# Editing a minibinder against a Roadblock/LAMTOR2 domain protein

The starting design is a 68-residue minibinder that lays one helix and one strand against its target, a Roadblock/LAMTOR2 domain-containing protein from Bursaphelenchus. Nothing here is measured at the bench: the structures and all effects on binding are computed.

Target sequence: MRIVESLENVIKLIPEIQSILIVDRDGVPVAGAGEEGRNRPQLTAAYATALEQANRLNIGEQESWVFQYEASQLVVLHSSPFAIFIMATPNANTGLLRQLRERLQPLLKECQLTIAEAQGTA

Starting design: QSEKRRLADRFRRILEEIFPNYEVEASAGVDPDDGTPYLEFLIFRRDDGSPRREELRIIIYLDPDALQ

Predicted structure:
Amino acid sequence: MRIVESLENVIKLIPEIQSILIVDRDGVPVAGAGEEGRNRPQLTAAYATALEQANRLNIGEQESWVFQYEASQLVVLHSSPFAIFIMATPNANTGLLRQLRERLQPLLKECQLTIAEAQGTA
Amino acid sequence: QSEKRRLADRFRRILEEIFPNYEVEASAGVDPDDGTPYLEFLIFRRDDGSPRREELRIIIYLDPDALQ
């Protein structure tokens, strides 16, 4: 199975998605698909600041974060040890995007296995 | 319920300090489709006379197992 190909298929099924990026617990990109340059640094910075404050207030573990802005929507799905950043158009169905957290679990398991193989083969 | 409201109000005040020219309205709820608890923040540009307009919405969906 090819991880990037699976992400590309998700974008084909949900055309409102502009990009998907999977990062590890250190924020290092693991896999991605979609349009480069759709990165919204102000939304990403807002997520990082808000996450820091959520941890300070001890609001508990978050399943996902949704940022809705006139020009775009950012959905961040938490699935330890990964996070999935989904950039989408503002008219995208937020509930459908959130469902990807469960639907992508097999893909995340493949990411984890690929990382473990790379680290074990030196 | 009232604990989630308290957390939302505390977070709202922090957001207003970060965005001093904005008003923040906070609420707490449960997603009707899957039962996931959430905090929601509507962020409006504070203006001198114009009708206020929602500029950003932040929704935080909480893991129910972690609310213990």
């Amino acid at each position: 199975m090819r991880i990037v190909e699976s992400l590309e298929n998700v974008i084909k099924l949900i055309p409102e998605i502009q990009s998907i990026l999977i990062v590890d617990r250190d924020g290092v990109p693991v896999a991605g698909a979609g349009e480069e340059g759709r990165n919204r640094p102000q939304l990403t910075a807002a997520y990082a600041t808000a996450l820091e404050q959520a941890n300070r207030l001890n609001i508990g573990e978050q399943e996902s974060w949704v940022f809705q802005y006139e020009a775009s929507q950012l959905v961040v799905l938490h699935s330890s040890p990964f996070a999935i950043f989904i950039m989408a158009t503002p008219n995208a169905n937020t509930g459908l995007l959130r469902q990807l957290r469960e639907r992508l679990q097999p893909l995340l398991k493949e990411c984890q296995l690929t990382i473990a193989e790379a680290q074990g083969t030196a | 319920q009232s604990e989630k409201r308290r957390l939302a109000d505390r977070f709202r005040r922090i957001l207003e300090e970060i965005f001093p020219n904005y008003e923040v309205e906070a609420s707490a709820g449960v997603d009707p489709d899957d039962g996931t608890p959430y905090l929601e923040f509507l962020i409006f540009r504070r203006d001198d006379g114009s009708p206020r307009r929602e500029e950003l919405r932040i929704i935080i969906y909480l893991d129910p197992d972690a609310l213990q």

The binder's third strand pairs with a target strand, and binder Arg57, Ile59, Tyr61 and Asp63 make backbone hydrogen bonds along the stretch from target Glu61 to Gln68. Between them, binder Ile58 and Ile60 rest on target Trp65 and its neighbors. The binder's first helix sets Leu7, Phe11, Ile14 and Ile18 against a target helix and the loop after it. At the edges, binder Asp31 and Asp34 form salt bridges with target Arg98, as binder Arg53 does with target Glu70.

Each step edits the binder, starting from the best design so far, and is judged against that design.

## The first helix and the paired strand

Step 1, Ile14Ala, is computed to be favorable and is carried forward. In the first helix, isoleucine touches target Gln53 and Leu57, while alanine reaches only Gln53. Binder Phe11 now meets target Trp65 and binder Ile18 meets target Gln53, although binder Leu62 leaves target Ile59. A small side chain with a strong preference for helices may let its neighbors settle closer.

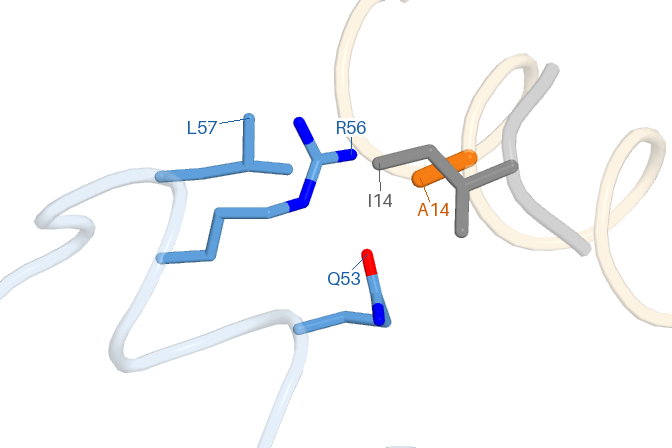
Ile14Ala, with the old side chain in gray, the new one in orange, and target Gln53, Arg56 and Leu57 in blue. In every panel, a dashed line is a polar contact in that particular model; the text goes by what most predictions agree on, which may be fewer bonds.

In step 2, Arg10Val is predicted to destabilize the complex and is dropped. Either side chain at this helix position lies against target Leu57. Elsewhere, binder Leu56 gains target Tyr69, but binder Phe11, Ile60 and Ala66 lose target Trp65, Ile59 and Gly60, respectively. Valine branches close to the backbone and suits helices less well, which might shift how the binder sits.

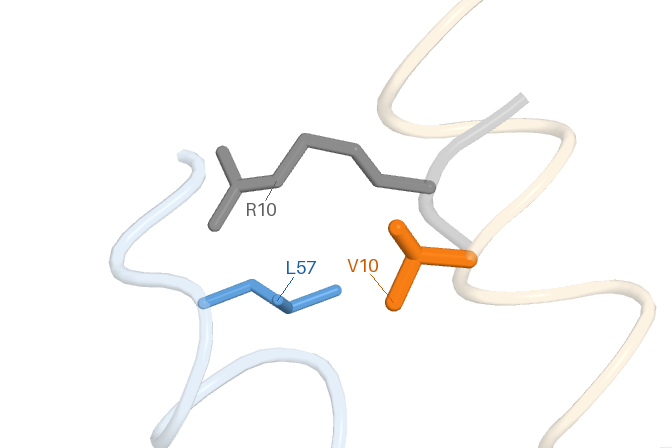
Arg10Val beside target Leu57.

Step 3 tries Ile58Trp, and the variant is predicted to bind far more weakly. Tryptophan keeps this strand position's contacts with target Trp65 and Phe67 and extends to target Ala50. Meanwhile binder Phe11 loses target Ala50 and Trp65, and binder Ile18 loses target Thr49. The large ring probably crowds the binder's helix away, a cost that new contacts along the strand do not repay.

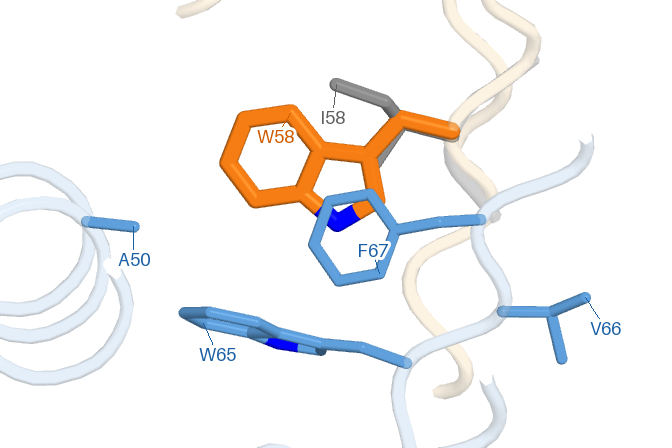
Ile58Trp among target Ala50, Trp65, Val66 and Phe67.

Phe11Asp/Ile18Val/Ile59Tyr, in step 4, is far inferior by the score. The binder can no longer be placed reliably, so there are no new contacts to read. One plausible cause is the charged aspartate, which replaces a ring nestled among target Ala50, Ala54, Leu57 and Trp65. The shorter helix residue at 18 and the bulkier strand residue at 59 could also contribute.

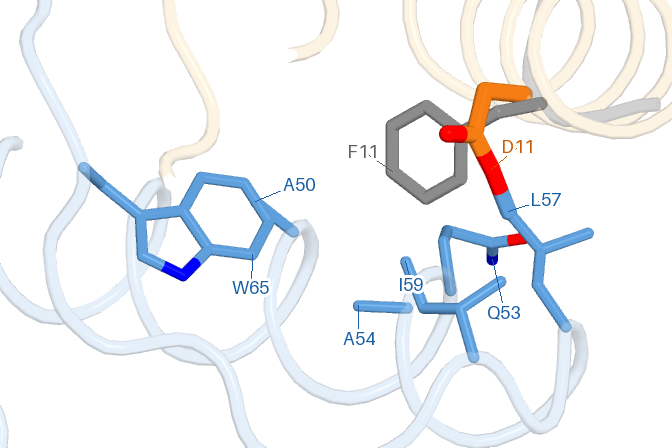
Phe11Asp with target Ala50, Gln53, Ala54, Leu57, Ile59 and Trp65.

In step 5, Glu55Ile leaves predicted binding about the same and is not kept. At this end of the third strand, both side chains merely graze target Gln68, Tyr69 and Glu70, so a hydrophobic group seems to have little to bury itself against.

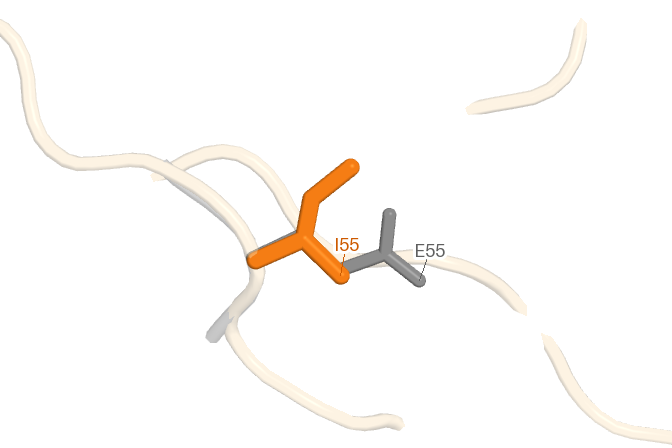
Glu55Ile, with no target residue near enough to draw.

Step 6 combines Leu7Lys/Phe11Met/Asp63Thr, and the result is predicted to bind more tightly, becoming the best design so far. Binder Lys7 preserves leucine's packing against target Ile59 and adds a hydrogen bond to its backbone, as a long carbon chain with a polar tip can. In the loop after the third strand, binder Thr63 keeps the aspartate's contacts with target Glu61, adds a hydrogen bond to its backbone and removes a negative charge beside it. Binder Met11 still covers target Ala50, Gln53 and Ala54 but gives up target Leu57 and Trp65. The new hydrogen bonds may explain the gain, though this step cannot divide the credit.

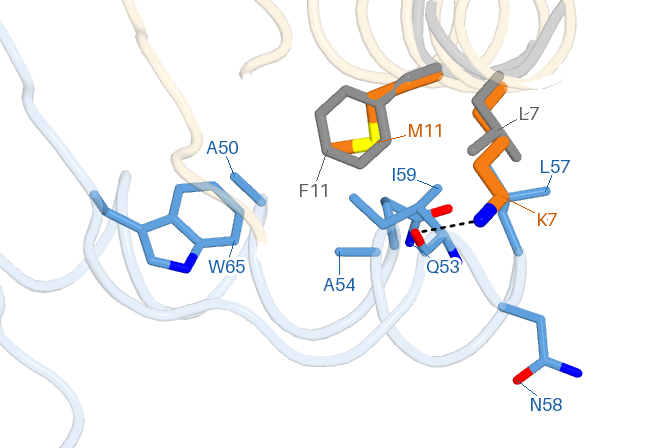
Phe11Met and Leu7Lys facing target Ala50, Gln53, Ala54, Leu57, Ile59 and Trp65.

## The sheet and the helix beside it

Leu39Ala/Glu55Met/Tyr61His is computed to be unfavorable in step 7. Binder His61 retains the backbone bonds to target Glu63 and Ser64 and gains a hydrogen bond to target Arg98, but lacks tyrosine's contact with target Val66. In the second strand, binder Ala39 loses a glancing contact with target Ile59, from which binder Ile60 also withdraws. Binder Met55 stays peripheral. Thinner hydrophobic packing is a reasonable explanation, with no single edit isolated.

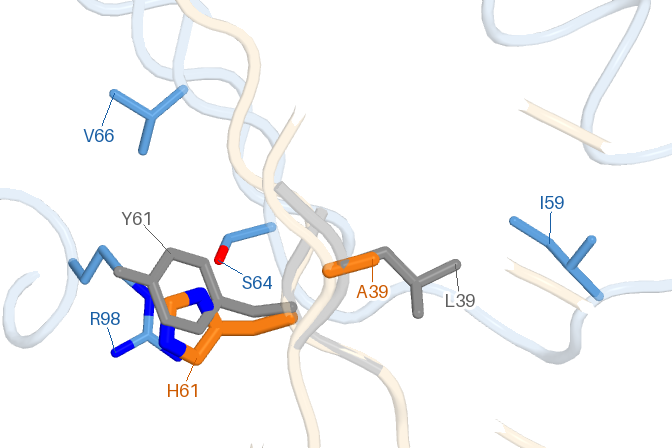
Tyr61His and Leu39Ala with target Ile59, Ser64, Val66 and Arg98.

Step 8, Phe19Trp/Leu39Gln/Ile59Ala, is about level by the score and is set aside. Binder Trp19, in the loop after the helix, lies against target Ala46 and Thr49, where phenylalanine only brushes Thr49. Binder Gln39 remains marginal, and binder Ala59 keeps its bond to target Val66, which needs only backbone atoms. Binder Leu15 gains target Ala50, while binder Lys7 loses its packing against target Ile59. Gains and losses may cancel.

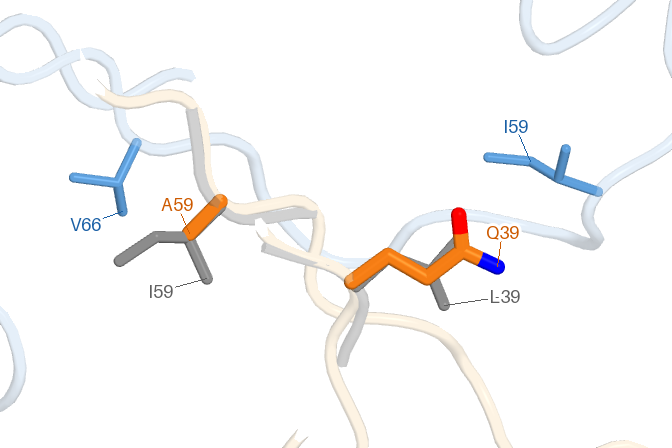
Ile59Ala and Leu39Gln near target Ile59 and Val66.

With Met11Phe/Ala14Val/Glu55Lys in step 9, the binder is predicted to bind more weakly. Yet each new residue adds a contact: Phe11 with target Trp65, Val14 with target Leu57, and Lys55 through a salt bridge with target Glu70. These contacts do not explain the loss, although a cost for a branched residue at binder position 14 would agree with step 1.

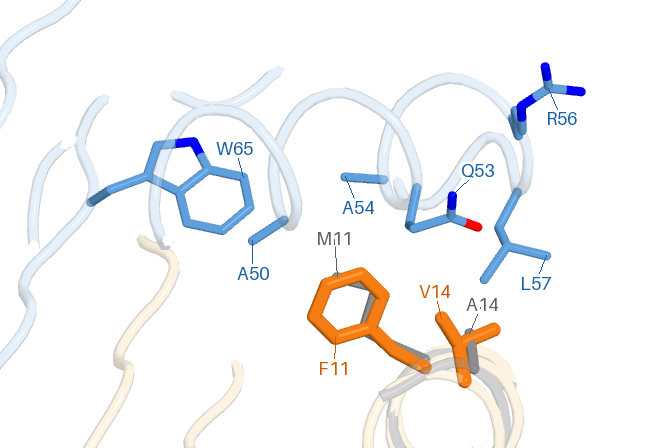
Met11Phe and Ala14Val against target Ala50, Gln53, Ala54, Arg56, Leu57 and Trp65.

Step 10 makes Met11Phe alone, which is computed to be neutral, so methionine stays. The ring regains target Trp65, while binder Ala14 loses target Gln53. Since either hydrophobic residue serves, the loss in step 9 probably involves Ala14Val or Glu55Lys, and the gain in step 6 probably owes more to Leu7Lys, Asp63Thr or both.

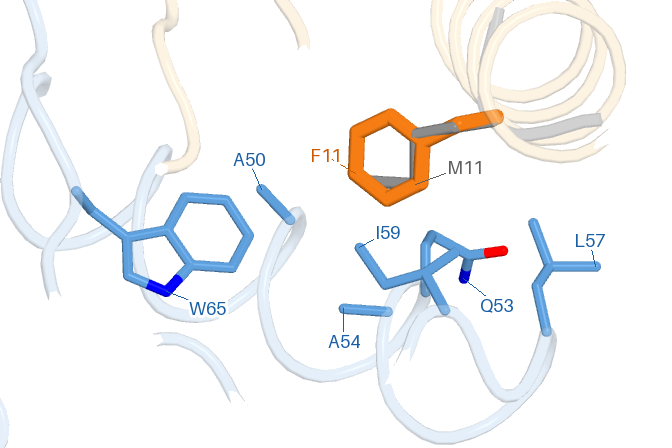
Met11Phe with target Ala50, Gln53, Ala54, Leu57, Ile59 and Trp65.

## The ends of the paired strand and the rim

In step 11, Leu56Arg is predicted to destabilize the complex. Leucine, early in the third strand, lies against the rings of target Phe67 and Tyr69, whereas arginine touches only Tyr69. Binder Met11 and Ala14 also lose target Ala54 and Gln53, respectively. A charged group may be a poor match for this aromatic patch.

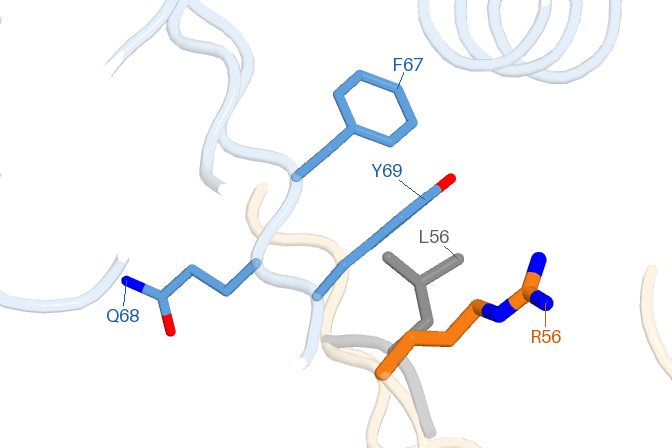
Leu56Arg beside target Phe67, Gln68 and Tyr69.

Step 12 places Leu62Lys at the strand's other end and is inferior by the score. Leucine's packing against target Gln62 gives way to a hydrogen bond with the backbone of target Ile59. Lysine must shed some water to make that bond, and the return may be too small to cover the lost packing.

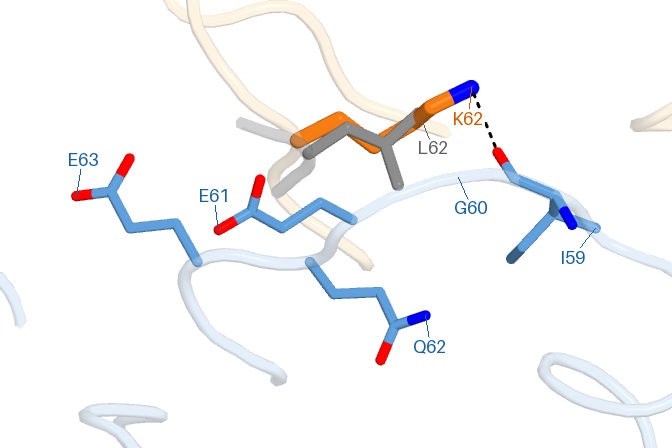
Leu62Lys along target Ile59, Gly60, Glu61, Gln62 and Glu63.

Ser50Gly, in step 13, is predicted neither to stabilize nor to destabilize the complex, and serine stays. This binder loop position makes no lasting contact with the target in either form.

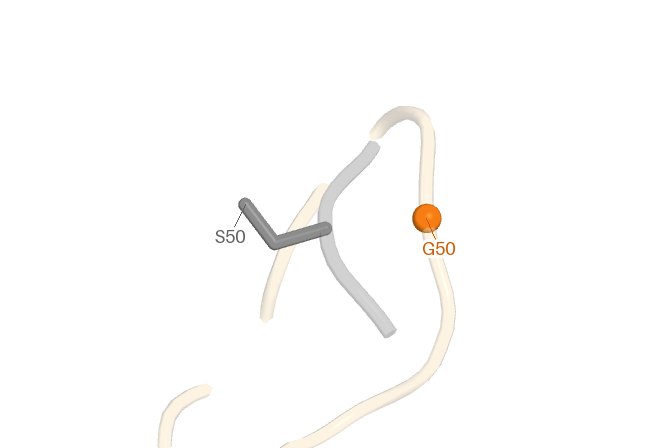
Ser50Gly, with no target residue within drawing distance.

Step 14 introduces Asp31Tyr/Thr36Trp/Ile59Leu, one edit in each of three strands, and is computed to be unfavorable. Binder Trp36 gains packing against target Glu63, and binder Leu59 adds packing to its backbone bond with target Val66. Binder Tyr31, however, makes no steady contact in place of the aspartate's salt bridge to target Arg98. That lost charge pair is a likely cause, though it is not tested alone.

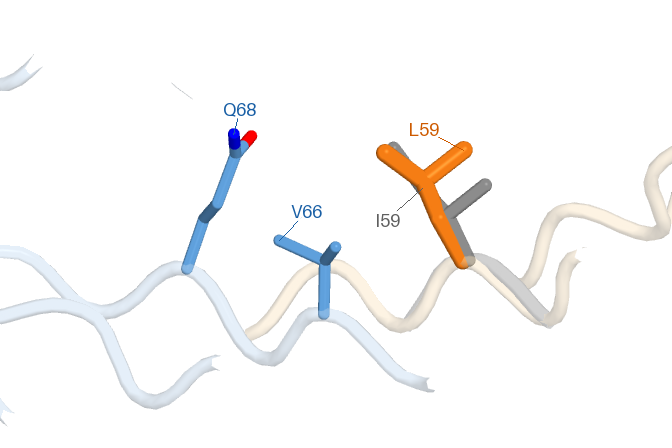
Ile59Leu opposite target Val66 and Gln68.

## The strand's hydrophobic face and the following loop

In step 15, Leu56Phe is predicted to bind about as tightly as the best design so far and is not adopted. Phenylalanine keeps target Tyr69 and loses target Phe67, just as arginine does. That supports the idea that arginine's penalty comes from its charge more than from the missing contact.

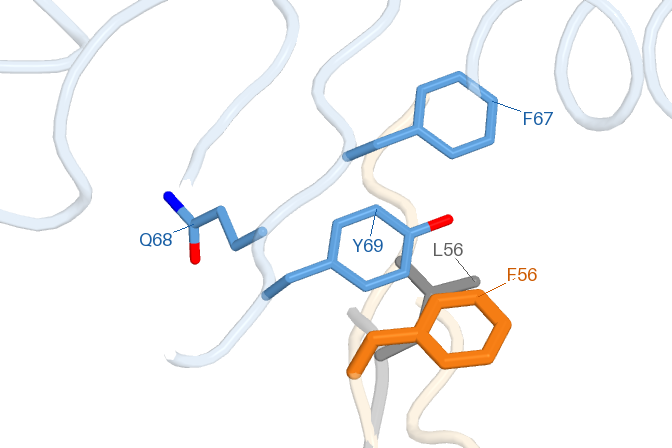
Leu56Phe next to target Phe67, Gln68 and Tyr69.

Step 16, Ile60Tyr, is predicted to destabilize the complex greatly. Tyrosine retains this strand position's contacts with target Ile59, Gln62 and Trp65, hydrogen bonds to the backbone of target Gly60 and reaches target Ala54, which binder Met11 loses. As in step 3, a large ring appears to take space that the binder's helix needs. Added contacts can be a sign of crowding.

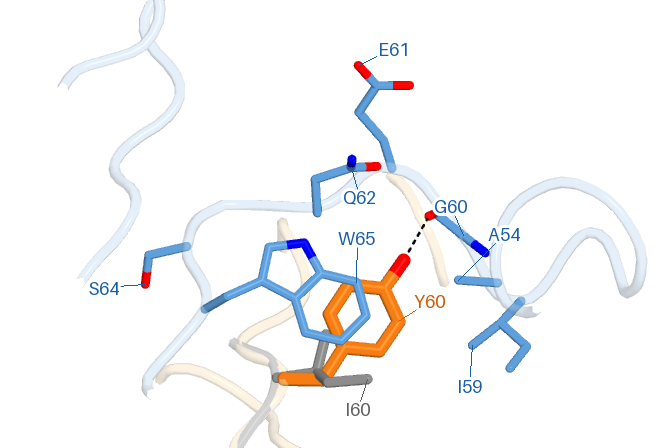
Ile60Tyr among target Ala54, Ile59, Gly60, Gln62 and Trp65.

Leu56Trp is roughly equal by the score in step 17, so leucine remains. Tryptophan leaves target Phe67, keeps target Tyr69 and spreads onto target Gln42, Leu43 and Ala46. This end of the strand seems to have room for bulk, but the wider footprint brings no predicted benefit.

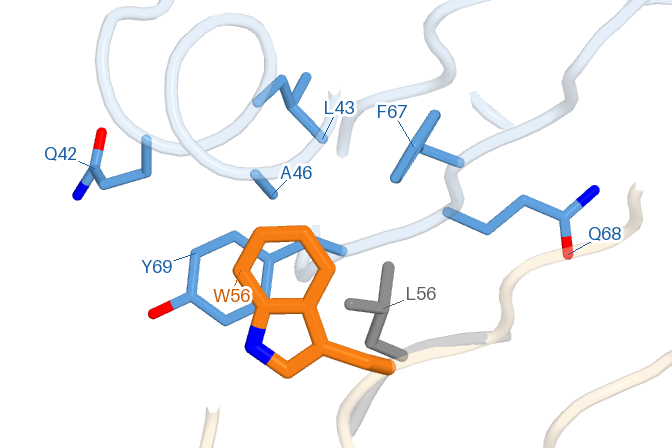
Leu56Trp with target Gln42, Leu43, Ala46, Phe67 and Tyr69.

Step 18, Ala66Ser, is computed to make little difference and is not kept. Both small side chains sit against target Gly60 from the binder's terminal loop, and the added hydroxyl gains no hydrogen bond to the target.

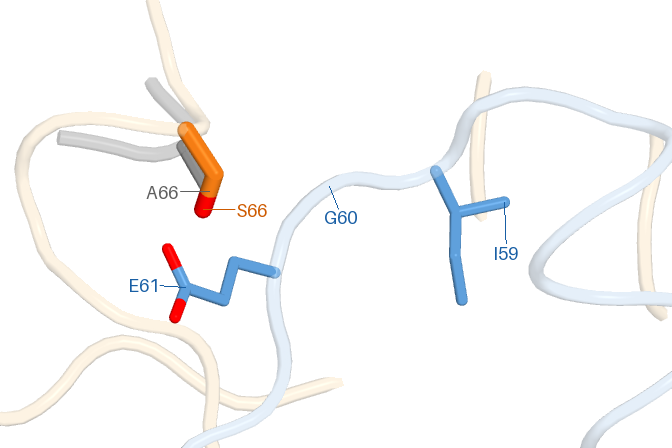
Ala66Ser near target Ile59, Gly60 and Glu61.

In step 19, Ile18Val/Asp31Ile/Ile58Gln gives a design predicted to bind more weakly. Binder Val18 still touches target Thr49 and Gln53. Target Arg98 loses its salt bridges to both binder position 31 and binder Asp34, while binder Gln58 keeps target Phe67 but loses target Trp65. The missing charge pairs and a polar amide on an aromatic surface could both matter, and their effects cannot be separated.

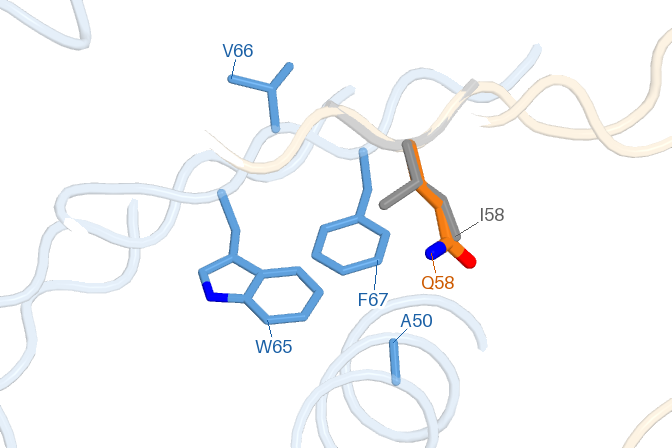
Ile58Gln with target Ala50, Trp65, Val66 and Phe67.

## The whole interface

The best design overall comes from step 6 and carries Leu7Lys/Phe11Met/Ile14Ala/Asp63Thr. It is predicted to bind more tightly than the starting design, and its interface is modelled with confidence.

Final design: QSEKRRKADRMRRALEEIFPNYEVEASAGVDPDDGTPYLEFLIFRRDDGSPRREELRIIIYLTPDALQ

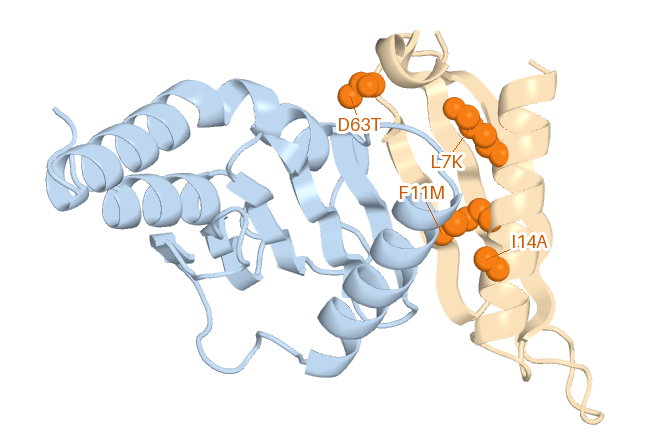
The final complex, with the target in pale blue, the binder in pale orange and the side chains that differ from the start as orange spheres.

The predictions favor a binder that pairs its backbone with target Glu61 to Gln68 and covers target Trp65 and Phe67 with medium-sized hydrophobic side chains. Isoleucine suits binder positions 58 and 60, where the large aromatic replacements are strongly unfavorable. Binder position 56 accepts leucine, phenylalanine or tryptophan but fares worse with arginine, and position 62 prefers leucine to lysine.

On the binder's helix, the predictions favor alanine at 14 and methionine or phenylalanine at 11, with isoleucine retained at 18. Binder Lys7 and Thr63, which hydrogen bond to the target loop's backbone, are favored together. Evidence from combined edits also supports keeping binder Tyr61 against target Val66 and the binder's aspartates beside target Arg98. The changes to avoid are those that crowd the space between strand and helix, put charge on the hydrophobic contacts, or leave target Arg98 without its acidic partners.